Biochemist: The target is the probable lipoprotein NlpC from Marinobacterium, with this sequence: MPRSFTLLTLMALLLAGCSSAPRYGHTPADLHHPQRQQLLDHYSQWAGTPYRYGGQDRSGVDCSGFIQRVYADLNGTQLPRTTEKQARIGSPVKRHQLQPADLVFFKTGWKQRHAGIYIGNGEFIHASTSRGVMISRLDNPYWEDAWWMARRP

The starting design is a minibinder of 78 residues: MDEKKLEELIKKSREYQKKRGDEKGIKISILIKFMKEAKVPTELYESNWEELEEAIKKAGYKLEALPDRTYRVVPLNQ

Modelled complex:
């Protein structure tokens, strides 16, 4: 009973949170979105690939190069090579309207930009300069403070 | 991260903002600016945020989230 009550209480708290707006546009349907699974499957093949400026393969990849590879591999879509050009394509997306596959962009320093691919649930995949290809959260204070904008190619 | 180093960066951030008329808490963007200048390893603020937040707490501060989705470092008990 105590273990079952504790589990039910935790599940109830998560379910009872249905009154709280998702912070970054994720919902239960977001967690089951077909593109989320496709992105995670692709990510699993690239996870831990080191960061390399100008890189485009599994020996090393940069943020815009990783985005290029994901779109080329999953959709046959050729996105521009640079983060700056990627930030100008498609339609603007409001943060609360993010969907899996949307591009997310950040200002990470003086004239430094970074980019990743939203995968739902407040998460994005990207080639991090410090850890290579990884999943990060939009509500991490660093990424939240660096938030710039989003695009839907 | 060394608590004494973090306190030095917090002091620099405070002085920077005070000179510009902002006397509330320290903006996280300003603290990160000084961390970068001091060559703090990037993964600390990019990936290992829980470790950084614990160091901030040990230094007597806390993170306060603002409605505009930004954060400030404010005194823990003040």
């Amino acid at each position: 009973m105590p273990r079952s009550f504790t589990l039910l209480t935790l599940m109830a708290l998560l379910l009872a949170g249905c009154s709280s707006a998702p912070r970054y546009g994720h919902t239960p349907a977001d967690l089951h979105h077909p593109q989320r699974q496709q992105l995670l499957d692709h990510y699993s093949q690239w996870a831990g690939t080191p960061y390399r400026y100008g890189g485009q393969d599994r020996s090393g990849v940069d943020c815009s190069g990783f985005i290029q590879r994901v779109y080329a591999d999953l959709n046959g879509t050729q996105l521009p090579r640079t983060t700056e050009k990627q930030a100008r394509i498609g339609s603007p997306v409001k943060r609360h309207q993010l969907q899996p596959a949307d591009l997310v962009f950040f200002k990470t320093g003086w004239k430094q930009r970074h980019a990743g691919i939203y995968i739902g649930n407040g998460e994005f995949i990207h080639a991090s300069t410090s850890r290579g290809v990884m999943i990060s959260r939009l509500d991490n204070p660093y990424w939240e403070d660096a938030w710039w904008m989003a695009r839907r190619p | 991260m060394d608590e004494k180093k973090l306190e030095e960066l917090i002091k620099k951030s405070r002085e920077y903002q005070k000179k510009r008329g902002d006397e509330k808490g320290i903006k996280i963007s300003i603290l990160i600016k000084f961390m970068k200048e001091a060559k703090v390893p990037t993964e600390l603020y990019e990936s290992n945020w829980e470790e950084l937040e614990e160091a901030i707490k040990k230094a007597g501060y806390k993170l306060e989230a603002l409605p505009d989705r930004t954060y400030r470092v404010v005194p823990l008990n003040q």

How does it sit on the target?

Structural biologist: Every structure and binding outcome here is a computational prediction, and none has been measured. The binder gathers around a target helix running from P141 to D145. Binder residues I32, Y45 and W49 lie against the target's Y142, with W49 also covering N140 and P141, and the binder's I28 rests on the target's D145. The binder's E46 hydrogen-bonds to the target's S128 and S130. From the binder's second strand, R69 and Y71 reach the target's R23 and E144.

Biochemist: The first step is E43M. Is that substitution affinity-enhancing, affinity-reducing or neutral?

Structural biologist: Affinity-reducing, by prediction, so the starting design remains the incumbent, our best so far. Position 43, in the binder's third helix, only grazes the target's S130 and R131 as either glutamate or methionine. Nearby, the binder's N48 loses its hydrogen bond to R131. Removing a negative charge near that arginine may be unfavorable, but the direct contacts explain little.

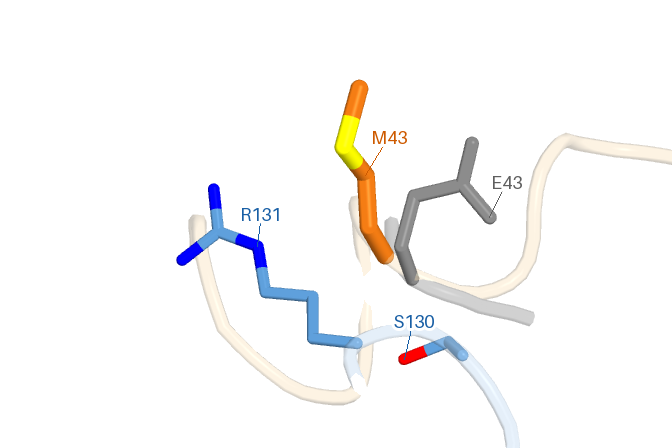
E43M beside target residues S130 and R131, with the old side chain in gray, the new one in orange and the target's residues in blue. Only one of the repeated predictions is pictured each time, with dashes for its possible hydrogen bonds; the description keeps to bonds found in a majority of the models.

Biochemist: How does E46R compare with the incumbent in affinity?

Structural biologist: It is predicted to fall far short. E46, also in the third helix, hydrogen-bonds to the target's S128 and S130, lies against Y142 and W143, and has a backbone hydrogen bond with W143. With arginine, the binder cannot be placed reliably. A carboxylate accepts hydrogen bonds, whereas the longer, positive arginine donates them, so it probably cannot serve the same partners.

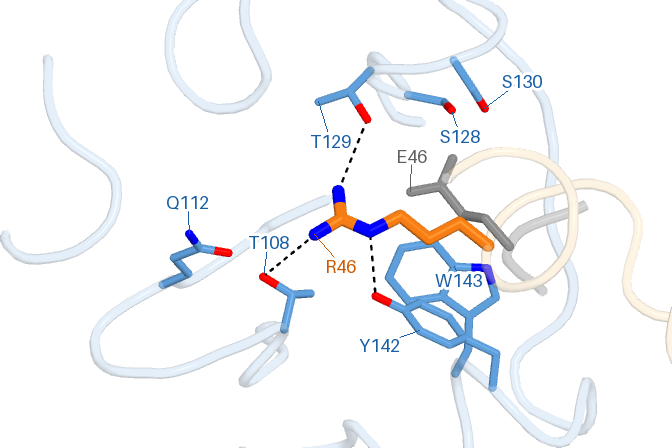
E46R with target residues including S128, T129, S130, Y142 and W143.

Biochemist: Does Y45R make the binder stick better?

Structural biologist: No, it makes predicted binding much worse. The binder's Y45 leans from the third helix onto the target's Y142, and the arginine variant has no dependable docking arrangement. My inference is that a flexible, charged side chain is a poor replacement for an aromatic ring in the largely nonpolar cluster around Y142.

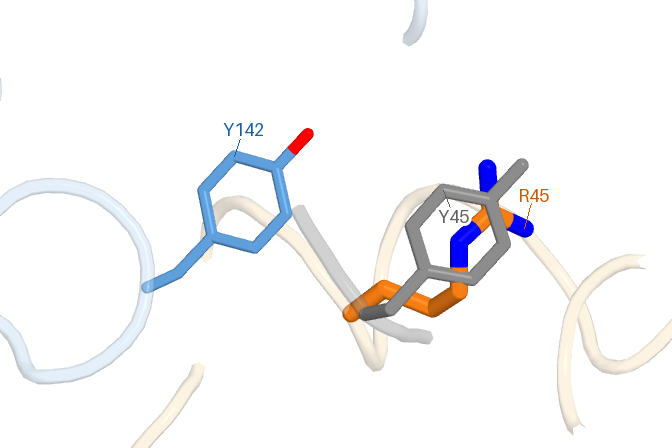
Y45R next to the target's Y142.

Biochemist: How would you classify E46K?

Structural biologist: As strongly affinity-reducing in the prediction. The binder's placement becomes uncertain, so I cannot assign contacts to lysine. Its positive amino group cannot accept hydrogen bonds from the target's S128 and S130 as glutamate can. Like arginine, though, it changes length as well as charge, so charge may be only part of the reason.

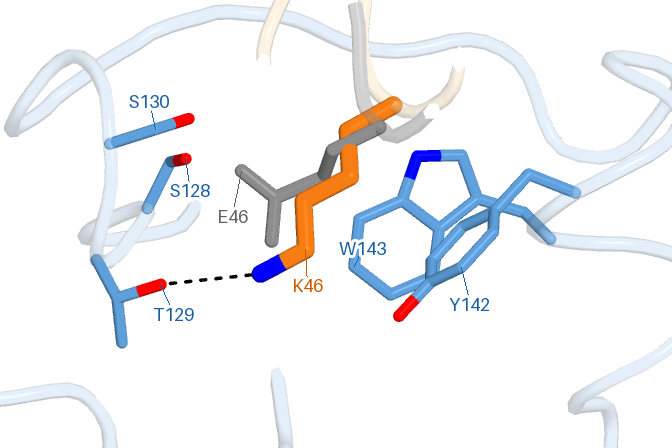
E46K among target residues S128, T129, S130, Y142 and W143.

Biochemist: Where does E46W stand against the incumbent?

Structural biologist: Far below it in computed affinity. Glutamate lies against the target's Y142 and W143, so an aromatic replacement might seem compatible, yet no trustworthy complex emerges. Tryptophan is much bulkier and cannot reproduce the carboxylate's bonds to the target's serines. That suggests the polar fit matters more here than added nonpolar surface.

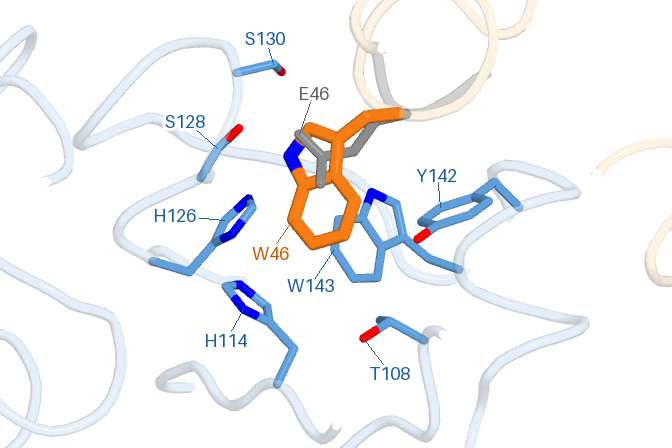
E46W laid onto the earlier design's pose, with target residues including S128, S130, Y142 and W143.

Biochemist: Does S47P improve binding?

Structural biologist: No, binding is expected to be far worse. The binder's S47, at the end of the third helix, touches the target's R131, while the proline variant has no well-defined position on the target. Proline lacks an amide hydrogen and restricts the backbone, so it may distort the helix right beside the binder's E46. The starting design is still the incumbent.

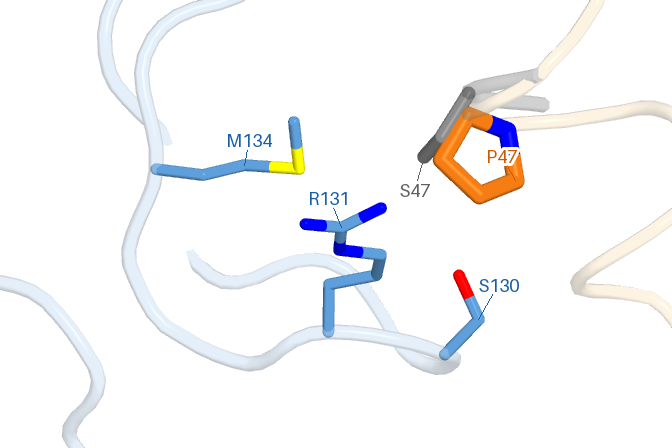
S47P laid onto the earlier design's pose, near target residues S130, R131 and M134.

Biochemist: Is T42A enhancing, reducing or neutral?

Structural biologist: Strongly affinity-enhancing, as modelled, and it becomes the incumbent. Threonine in the binder's third helix presses against the target's S130, which alanine only brushes. Elsewhere, the binder's Y71 gains a hydrogen bond to the target's E144 and a backbone hydrogen bond with D145, while the binder's S47 and N48 let go of the target's R131. Trimming a branched side chain may relieve crowding at the S130 loop and let the binder settle differently. A residue can touch the target without helping.

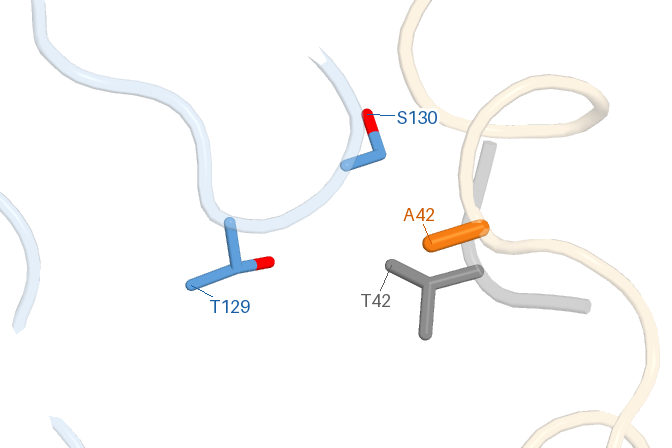
T42A beside the target's T129 and S130.

Biochemist: With A42 carried forward, how does Y71M compare?

Structural biologist: Its predicted affinity falls well short of the new incumbent's. Tyrosine, on the binder's second strand, lies against the target's P141 and E144, hydrogen-bonds to E144 and has the backbone bond with D145. Methionine keeps only glancing contact with the target's R23 and E144, and the binder's R69 also loses its packing against E144. The flat ring and its hydroxyl probably secure this edge in a way a flexible thioether cannot.

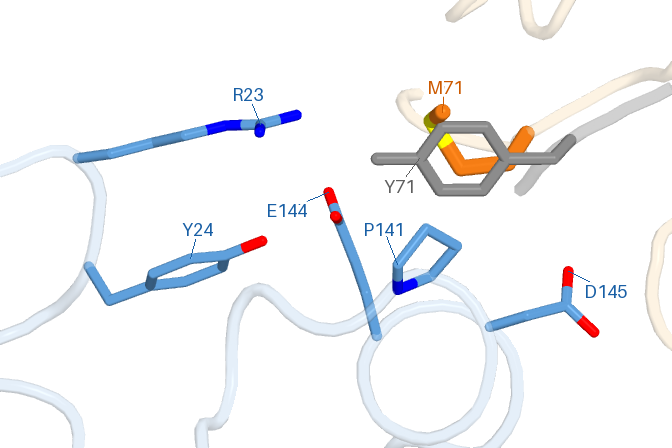
Y71M with target residues R23, Y24, P141, E144 and D145.

Biochemist: Does I28L make the binder hold on better?

Structural biologist: Yes, it improves predicted binding, and it joins T42A in the incumbent. From the binder's second helix, both isoleucine and leucine rest on the target's P141 and D145. The new contact is elsewhere, between L63 on the binder's first strand and P141. Leucine is the same size but branches farther from the backbone, which may let these nonpolar side chains close more snugly around the proline.

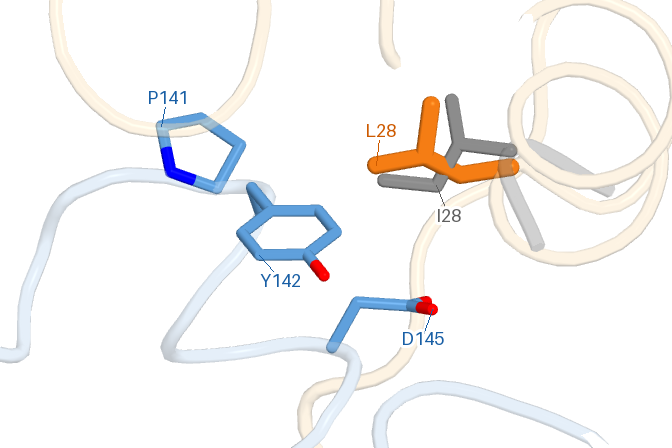
I28L against target residues P141, Y142 and D145.

Biochemist: Which class does E46S fall into?

Structural biologist: Affinity-reducing, by a large predicted margin. In this incumbent, E46 hydrogen-bonds to the target's S128, T129 and S130, has backbone hydrogen bonds with N140 and W143, and nestles against Y142 and W143. Serine leaves the binding mode unresolved. It can form hydrogen bonds, but it is uncharged and presumably too short to span those partners.

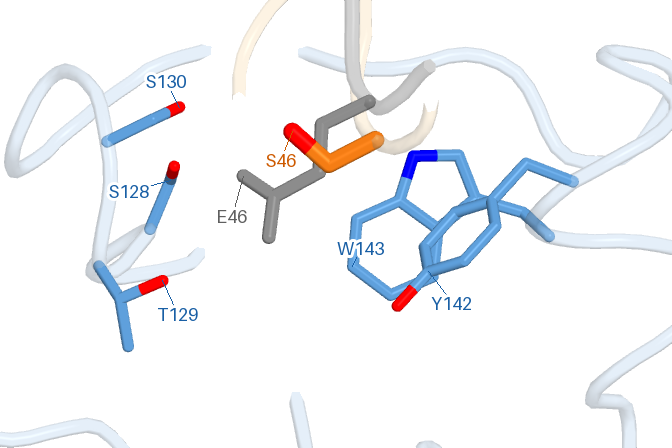
E46S laid onto the earlier design's pose, with target residues S128, T129, S130, Y142 and W143.

Biochemist: How does Y71R fare against the incumbent?

Structural biologist: It falls far behind in modelled affinity. Arginine keeps the contact with the target's P141 and the backbone bond with D145, and forms a salt bridge with E144. However, tyrosine's hydrogen bond to the target's R23 disappears, the binder's E46 loses its bond to the target's T129, and the binder's L63 leaves P141. Together with methionine, this suggests that tyrosine's shape supports the wider interface, and that a new charge pair does not make up for it.

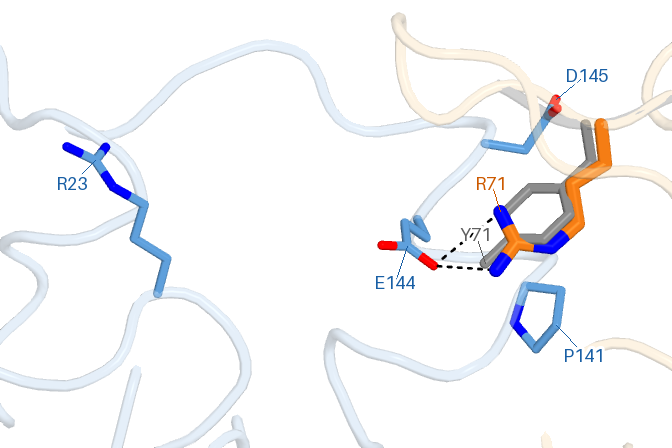
Y71R among target residues R23, P141, E144 and D145.

Biochemist: Does R69N strengthen binding?

Structural biologist: No, predicted binding stays roughly where it is, and the incumbent keeps R69. This arginine, on the binder's second strand, forms a salt bridge with the target's E144 but also sits near the target's positive R95. Asparagine still touches both, gives up the salt bridge and the like-charge pairing, and hydrogen-bonds to the target's R23. The gains and losses plausibly cancel.

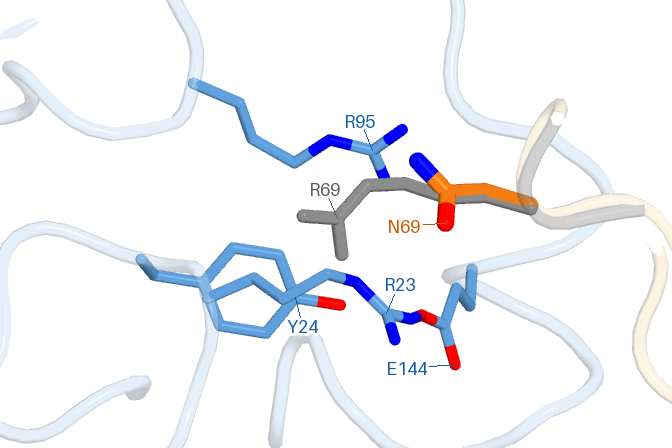
R69N with target residues R23, Y24, R95 and E144.

Biochemist: Does E46A count as enhancing, reducing or neutral?

Structural biologist: Sharply affinity-reducing, according to the prediction. A methyl group cannot make glutamate's hydrogen bonds to the target's S128, T129 and S130, and the variant has no convincing placement. Since small replacements fare as poorly as bulky or positive ones, the simplest shared explanation is the loss of a carboxylate with the reach to meet those residues.

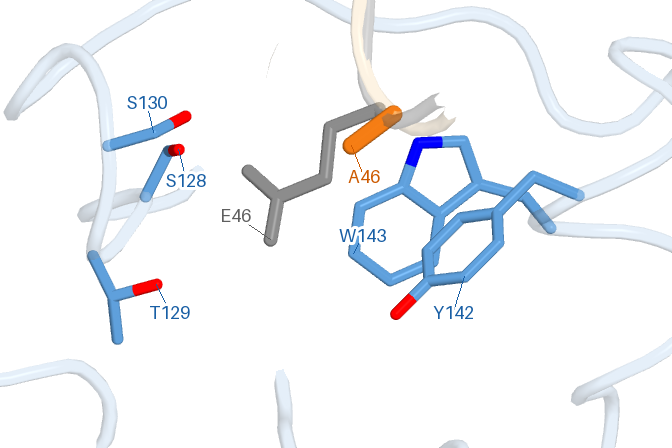
E46A with target residues S128, T129, S130, Y142 and W143.

Biochemist: How does L28K compare with the incumbent?

Structural biologist: It is expected to bind far more weakly. Leucine covers the target's P141 and D145, whereas with lysine it is unclear where the binder sits. One could imagine lysine pairing with D145, but nothing here supports that. More likely, the position needs nonpolar packing, and partly burying a charge is costly.

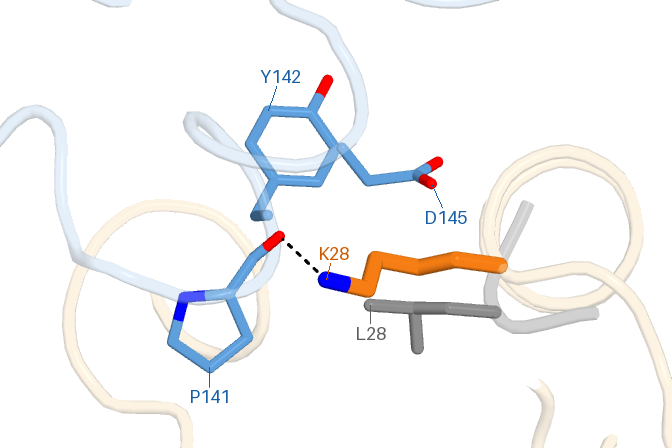
L28K near target residues P141, Y142 and D145.

Biochemist: Does T70I help the binder stick?

Structural biologist: No, it makes computed binding worse. Position 70, on the binder's second strand, scarcely meets the target's D145 with either side chain. The binder's R69 gains contact with the target's W147, while the binder's E46 loses its hydrogen bond to the target's T129. That distant loss may contribute, but the local contacts do not explain the result.

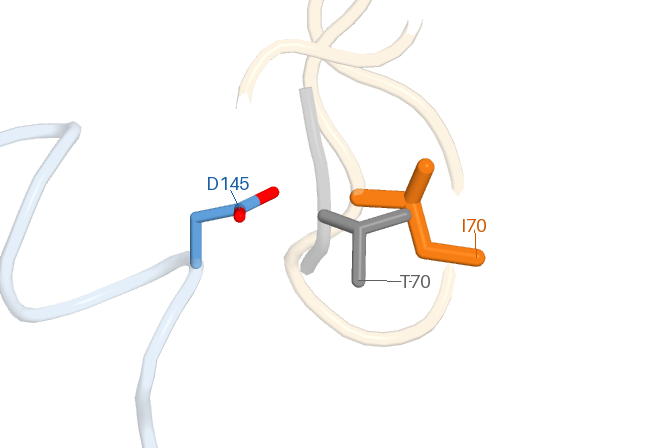
T70I beside the target's D145.

Biochemist: Where does L28R stand relative to the incumbent?

Structural biologist: Far behind in predicted affinity. Leucine's fit against the target's P141 and D145 gives way to a complex too uncertain to interpret. As with lysine, nearby acidic residues on the target do not rescue a long, positive side chain, which supports reading this as a nonpolar packing site.

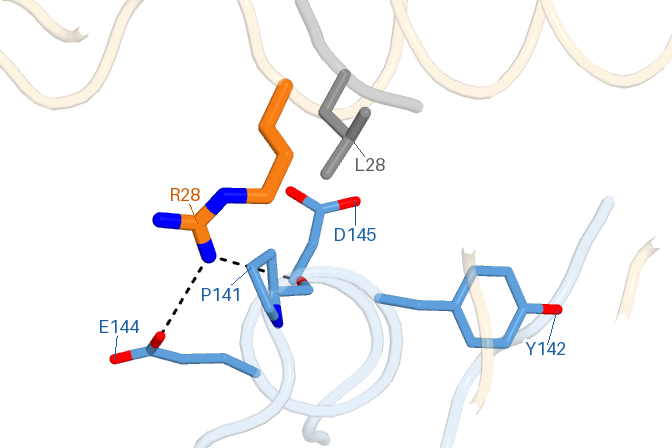
L28R with target residues P141, Y142, E144 and D145.

Biochemist: Which design is best overall?

Structural biologist: The one carrying T42A+I28L, which is predicted to bind far better than the start and has a confidently modelled interface. Its sequence is: MDEKKLEELIKKSREYQKKRGDEKGIKLSILIKFMKEAKVPAELYESNWEELEEAIKKAGYKLEALPDRTYRVVPLNQ

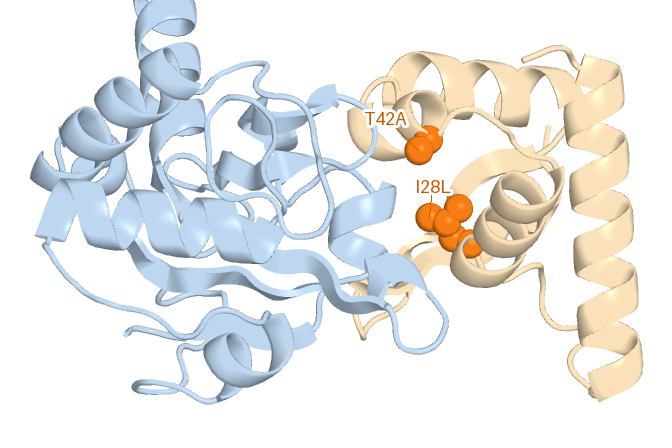
The whole final complex, with the target in pale blue, the binder in pale orange and the side chains changed by T42A+I28L as orange spheres.

Biochemist: What does this target want from a binder?

Structural biologist: The predictions favor glutamate at binder position 46, linking the target's S128, T129 and S130 to the region around W143. They favor tyrosine at binder position 45, against the target's Y142, and at 71, against P141 and E144. Binder position 28 does best with a nonpolar side chain, leucine ahead of isoleucine, and 42 does better with the small alanine than with threonine. The binder's I32, W49 and L63 complete the packing around the target's P141 and Y142, though no substitution tests them. Binder position 69 accepts arginine or asparagine about equally.

The predictions argue against replacing the binder's E46, putting a positive charge at 28, 45 or 71, using methionine at 71, or introducing proline at 47. Less severely, they disfavor methionine at 43 and isoleucine at 70, nonpolar replacements at positions that hardly reach the target.